The target is an Imm30 family immunity protein from Nostoc sp.

Target sequence: MNQNNLLAILRQNRLMQTQQQVTDFENALAEIANNPEQQNLSAYHLILDGQCQQPEVMFSLIDFLESFDIEEQIAAFIKVVPQLMINAPEWTKIIHDRILNDDSAFM

Starting binder sequence: MELIVVVKIASERFLKLLLKELEERFEDDIEFYVYYEDGVWYIYVSEEDYEEFARRLGEEVEQ

A model of the two together, with the target as the first chain:
Amino acid sequence: MNQNNLLAILRQNRLMQTQQQVTDFENALAEIANNPEQQNLSAYHLILDGQCQQPEVMFSLIDFLESFDIEEQIAAFIKVVPQLMINAPEWTKIIHDRILNDDSAFM
Amino acid sequence: MELIVVVKIASERFLKLLLKELEERFEDDIEFYVYYEDGVWYIYVSEEDYEEFARRLGEEVEQ
Repeated sequence: MNQNNLLAILRQNRLMQTQQQVTDFENALAEIANNPEQQNLSAYHLILDGQCQQPEVMFSLIDFLESFDIEEQIAAFIKVVPQLMINAPEWTKIIHDRILNDDSAFM
Repeated sequence: MELIVVVKIASERFLKLLLKELEERFEDDIEFYVYYEDGVWYIYVSEEDYEEFARRLGEEVEQ
């Protein structure tokens, strides 16, 4: 299954109002994580949604985003911050704070 | 004039990168205002520009 189809599955199921949505989201995320594509990193960020009913599962997406090099994460995040502030303002703050804390831990 | 916060960011490095992206994307169509208070940088748009800002972001996400 190609990345565009996997991204569509994430978008369709990201509210996680049912167990089936959680399962489908988790399976698609796991498949993406097996073959991550750096060029899609901004699109992966855009899956975040503030209306998600299972935030612990949405944190798995954040963990996946953090598996990329920090410079790639920053570049991709900057491109989509304005959209994320509309769709997922609290998740956006979390990502921003975690990026800053990661840099501080290295220093 | 009423301003709506659209970004809160602590890092000046991130602020500079984000402002460059916003100015390239929106050019003269939307004016962004920047304030600093208590360790946080804020980016605002006017209440009048906010609906256009949000509308264009929705269109760009689909692309």

Every structure and every change in binding described here comes from computation, and none has been measured.

The first trial substitutes Y to F at position 50, in the binder's second helix, and computed binding goes down. The substitution removes a hydroxyl and keeps the aromatic ring. Neither the starting design nor the variant has a reliable placement on the target, so no contact can explain the drop. The starting design remains the best design so far.

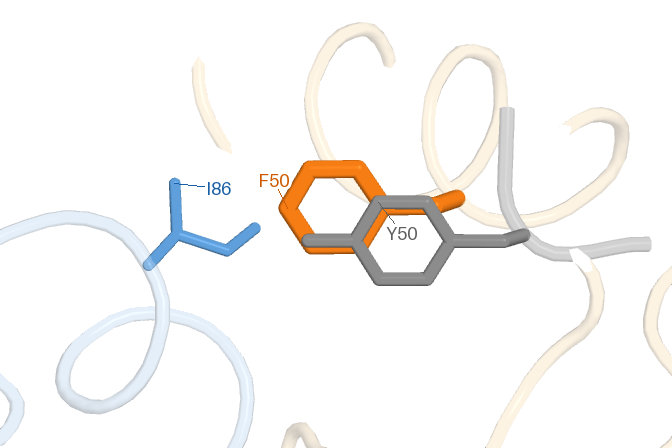
Y to F at binder position 50 near target I86, with the old side chain in gray, the new one in orange and the target's residues in blue. Dashes in these pictures mark polar contacts in a single prediction; the text counts only contacts that most of the models share.

Trial 2, E to K at position 47, is predicted to be neutral. Reversing this charge on the second helix leaves the binder's position as uncertain as before, and the substitution is not kept.

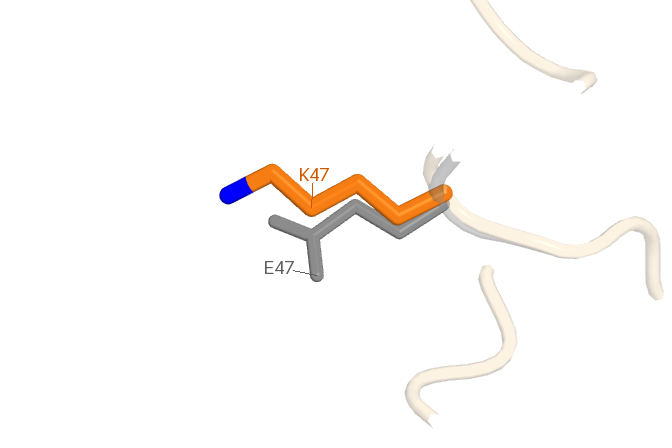
E to K at binder position 47, with the old binder overlaid on the new pose and no target residue near enough to draw.

Trial 3 pairs F to L at position 14 with R to E at position 25, and scores below the starting design. Both sit in the first helix, where one trades a ring for a smaller branched side chain and the other turns a positive charge negative. Without a dependable model of the complex, their effects cannot be separated.

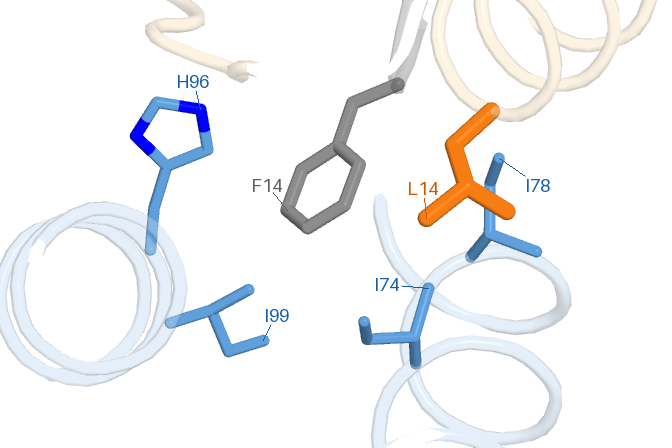
F to L at binder position 14, shown with target I74, I78, H96 and I99.

With L to V at position 22 in trial 4, computed binding falls. Valine is shorter than leucine and generally less comfortable in a helix, so it may weaken the binder's first helix. That is only a guess, since the binder still has no clear docking site.

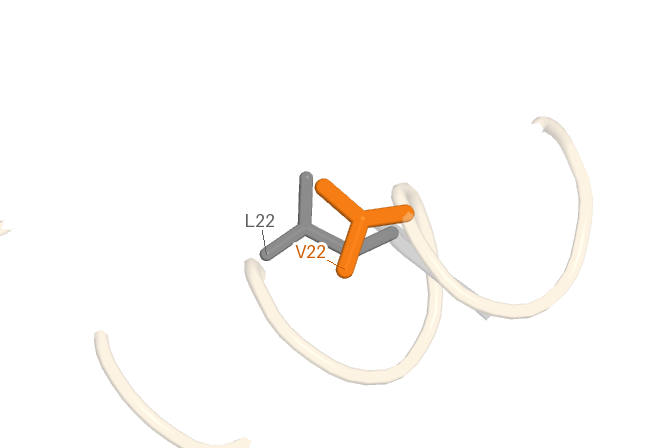
L to V at binder position 22, with the old binder overlaid on the new pose and no target residue in range.

Trial 5 makes two substitutions, V to Y at position 7 and S to L at position 11, which together are predicted to be deleterious. They add bulk to the first strand and the loop after it, but the extra hydrophobic surface yields no trustworthy interface.

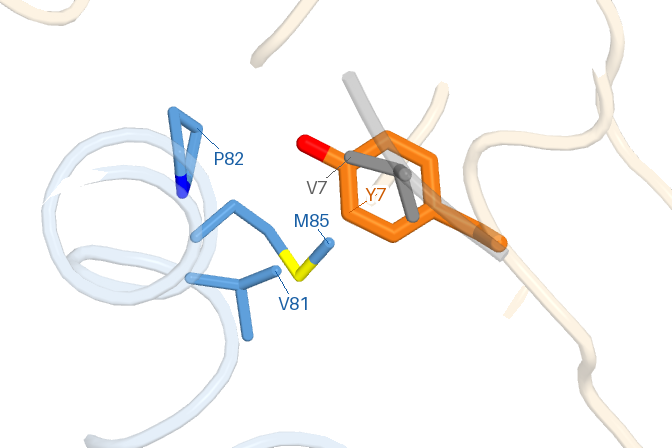
V to Y at binder position 7, beside target V81, P82 and M85.

In trial 6, S to Y at position 11 comes with L to I at position 17, and the variant scores below the starting design. The loop gains a ring, and the branch in a first-helix side chain moves closer to the backbone. The placement stays uncertain and offers no explanation, so the starting sequence stands.

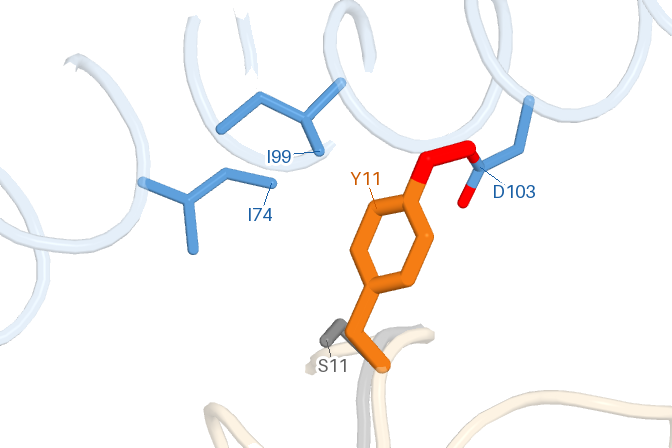
S to Y at binder position 11 with target I74, I99 and D103, the old binder overlaid on the new pose.

Trial 7 combines A to S at position 10 with L to V at position 57, and computed binding goes up. The binder now takes a well-defined position on the target. Its V57, in the second helix, rests against target P82, Q83 and I86, while S10 in the loop only grazes target H96 and L100. A compact hydrophobic side chain plausibly suits the largely nonpolar patch around P82 and I86, though the gain belongs to the pair. Both substitutions are carried forward.

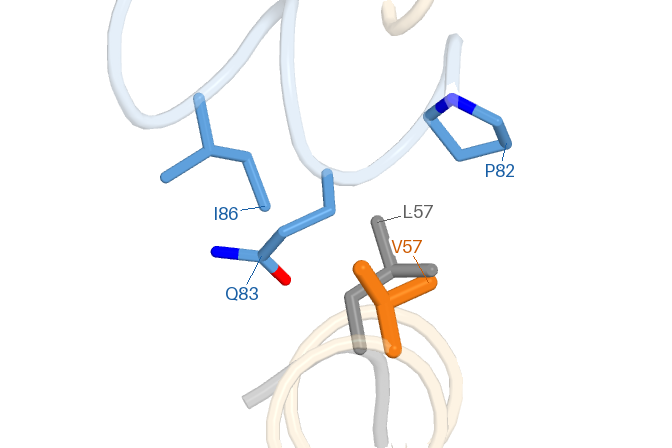
L to V at binder position 57, next to target P82, Q83 and I86.

Trial 8 changes R to F at position 13, L to Q at position 17 and R to E at position 25. It scores far below the best design so far. All three residues belong to the first helix and were touching the target. R13 lay against target F106 and hydrogen-bonded to its backbone, L17 covered target I78 and F106, and R25 hydrogen-bonded to the backbone of target K79.

The variant has no settled pose. Neither phenylalanine nor glutamate can donate a side-chain hydrogen bond as arginine does, and glutamine is a polar replacement for a greasy contact. Any of these could contribute.

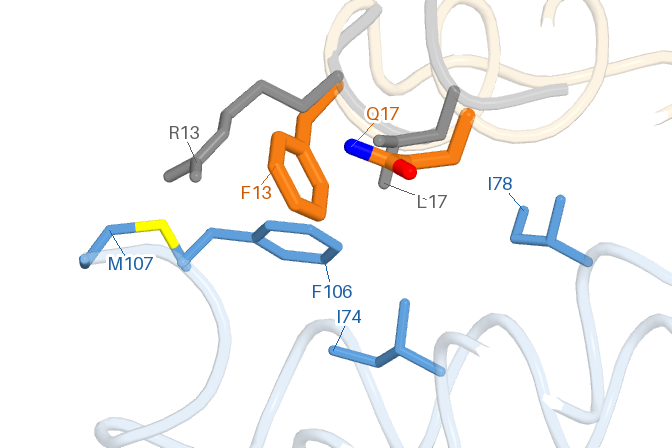
R to F at binder position 13 and L to Q at position 17, overlaid on the earlier pose with target I74, I78, F106 and M107.

The ninth trial takes S to A at position 10, R to T at position 13 and V to L at position 57, and is predicted to be deleterious. It undoes both retained substitutions, and threonine is probably too short to reach target F106 as R13 did. The placement becomes unreliable again, as it was in the starting design, so the result says little about position 13 alone.

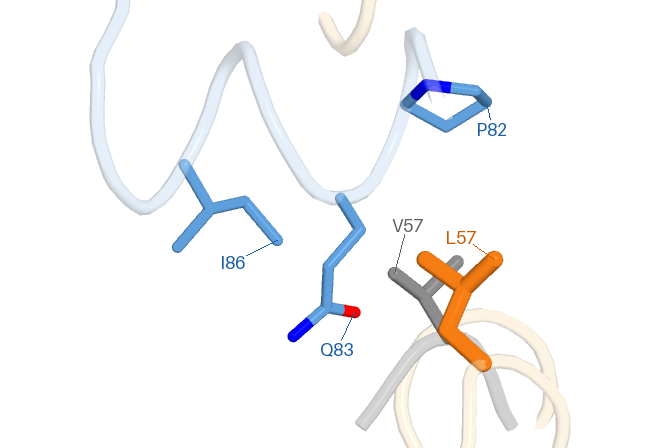
V to L at binder position 57, with target P82, Q83 and I86.

Trial 10 introduces I to K at position 9 and L to I at position 18, and computed binding drops sharply. Binder I9, on the first strand, had leaned on target H96, and L18, on the first helix, had nestled against target I78 and V81. Lysine brings a charge to a packing site, while isoleucine changes the shape offered to a hydrophobic patch. Either might explain why the binder no longer docks convincingly, and neither is kept.

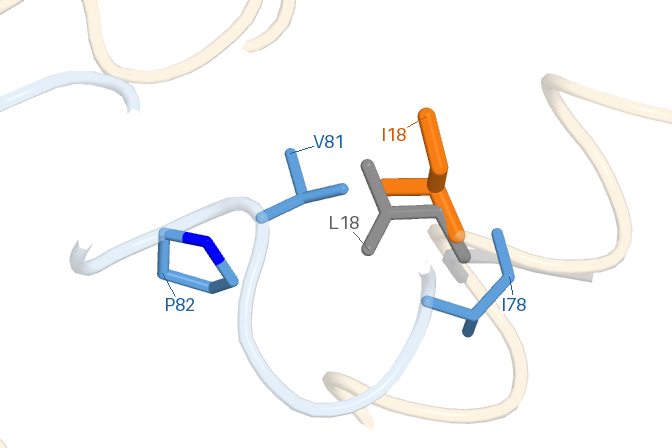
I to K's companion substitution, L to I at binder position 18, overlaid on the earlier pose with target I78, V81 and P82.

Trial 11, F to Y at position 53, scores far above the best design so far. The phenylalanine, in the second helix, sat against target P82, whereas the tyrosine only brushes it. Elsewhere, binder R13 gains a salt bridge with target E71. The added hydroxyl may shift how the binder sits and so favor that charge pair, but the local contacts do not explain so large a gain. Y53 is carried forward.

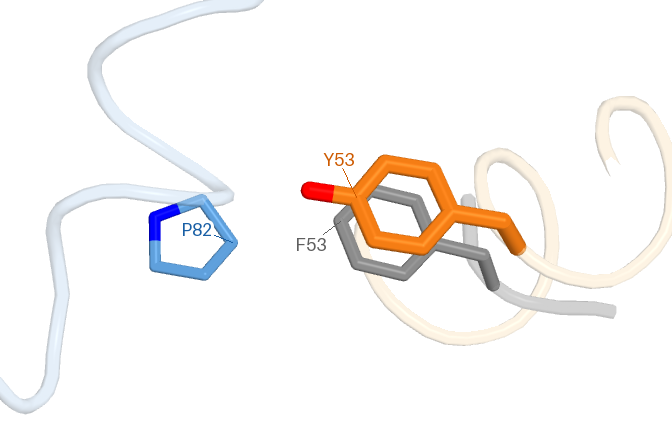
F to Y at binder position 53, beside target P82.

In trial 12, K to P at position 8 and K to N at position 16 are together predicted to be strongly deleterious. On the first strand, K8 made slight contact with target M85, and the proline instead just reaches target H96. Position 16, in the first helix, has no consistent contact in either form. The backbone hydrogen bond from binder S11 to target H96 also disappears. Asparagine tends to destabilize helices, which may matter here, but these small contact changes do not establish a cause. Both substitutions are dropped.

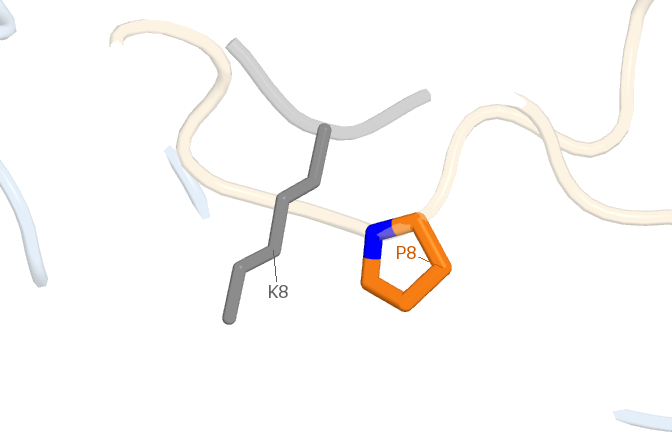
K to P at binder position 8, with the old binder overlaid on the new pose and no target residue close enough to show.

Trial 13 tries S to N at position 11, R to A at position 13 and F to Y at position 14, and computed binding goes down steeply. S11 had touched target L100 and bonded through its backbone to H96, and R13 had paired with target E71. F14 had been surrounded by target I74, F77, I78, H96 and I99. Alanine cannot make the salt bridge, and a tyrosine hydroxyl may be unwelcome in that mostly hydrophobic pocket. The variant loses its defined pose, with no way to single out one substitution.

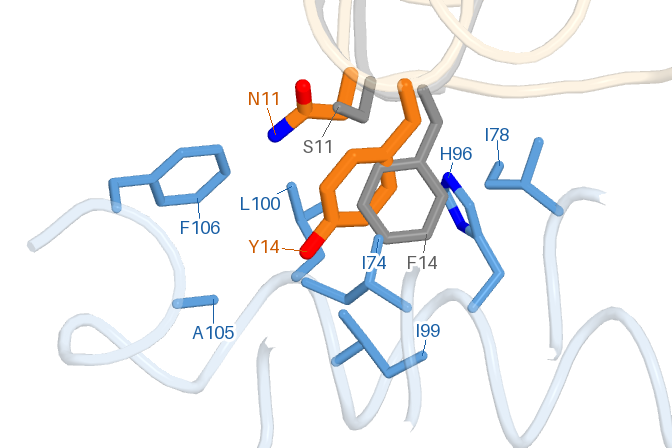
F to Y at binder position 14 and S to N at position 11, among target I74, I78, H96, I99, L100, A105 and F106.

Trial 14 brings together I to H at position 9, F to V at position 14 and L to W at position 17. The result scores far below the best design so far and cannot be placed with confidence. Histidine is more polar than the isoleucine that met target H96. Valine may be too short for the F14 pocket or poorly suited to the helix, and tryptophan may crowd target I78, where L17 rested. All three are discarded.

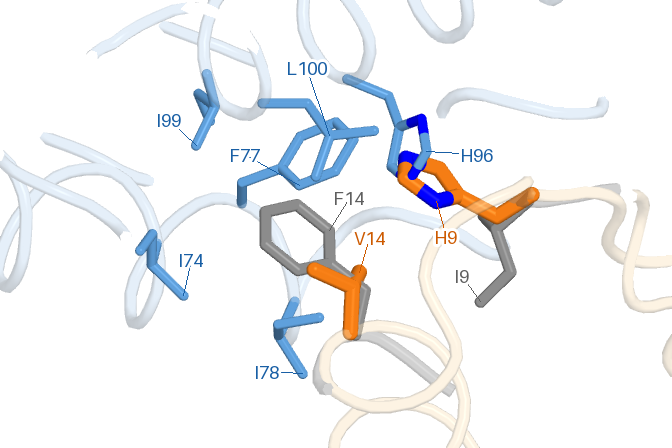
F to V at binder position 14 and I to H at position 9, overlaid on the earlier pose with target I74, F77, I78, H96, I99 and L100.

Trial 15 substitutes K to P at position 8, I to L at position 9 and F to L at position 14, a combination predicted to be beneficial. P8 settles onto target M85, which the lysine had only grazed, and binder V7 moves from target V81 to M85 as well. Other contacts thin out. L9 touches target H96 more lightly than I9 did, L14 keeps only target I74 from the phenylalanine's pocket, and S11 loses both its hydrogen bond to H96 and its contact with L100.

The nonpolar V7 and P8 suit a methionine, so the strand's new seating may outweigh those losses. P8 and L14 each appeared earlier in a losing combination, which suggests that their value depends on the rest of the sequence. The S11 hydrogen bond lost in trial 12 also appears dispensable here. All three substitutions are kept.

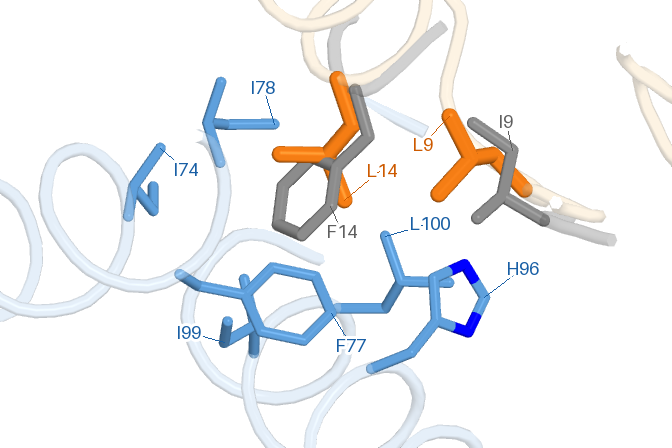
F to L at binder position 14 and I to L at position 9, with target I74, F77, I78, H96, I99 and L100.

Trial 16 changes R to I at position 25, and computed binding falls a long way. The arginine reached from the first helix to hydrogen-bond with the backbone of target K79. Isoleucine's side chain cannot do this, and the variant has no dependable pose. Because this substitution comes alone, it is good evidence that the arginine matters, probably as a hydrogen-bond donor. That reading also fits the two losing trials that put glutamate here.

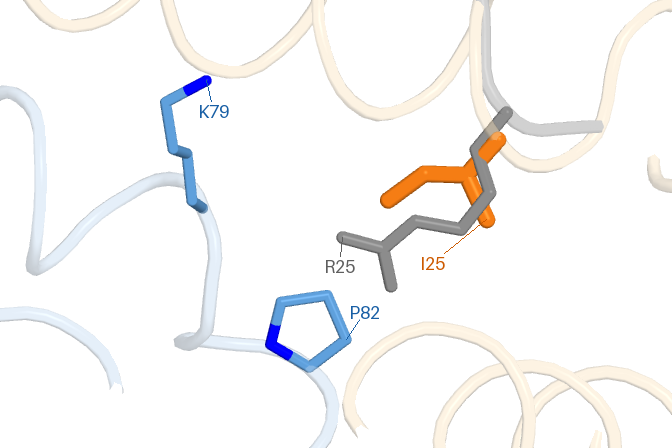
R to I at binder position 25, near target K79 and P82.

The best design overall is the one from trial 15, which scores far above the start and has a confidently predicted interface. It carries K to P at position 8, I to L at 9, A to S at 10, F to L at 14, F to Y at 53 and L to V at 57.

Final binder sequence: MELIVVVPLSSERLLKLLLKELEERFEDDIEFYVYYEDGVWYIYVSEEDYEEYARRVGEEVEQ

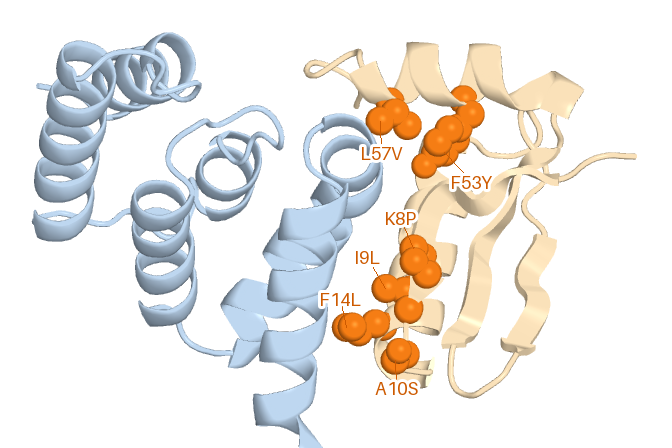
The whole final complex, with the target in pale blue, the binder in pale orange and the side chains that differ from the start as orange spheres.

For this target, the predictions favor a binder that covers a hydrophobic helical surface with modestly sized nonpolar side chains. Binder L14 meets target I74, L17 meets I78, and L18 spans I78, V81 and P82, with E21 lying alongside I78 and K79. Binder V7 and P8 cover target M85, and V57 covers P82, Q83 and I86. Tyrosine is strongly preferred to phenylalanine at binder position 53, for reasons the contacts leave unclear.

Around that surface, the predictions favor long, positively charged side chains at binder positions 13 and 25. R13 forms salt bridges with target E71 and D103, and R25 hydrogen-bonds to the backbone of K79. Backbone hydrogen bonds from binder S10 to target H96 and from G58 to Q83 complete the interface.

The clearest thing to avoid is replacing R25 with a side chain that cannot donate a hydrogen bond. The predictions also disfavor losing R13, putting polar or charged residues at binder positions 9, 14 and 17, tryptophan at 17, and the beta-branched valine at 14 or isoleucine at 18. Those warnings are less certain, because each comes from substitutions tested in combination.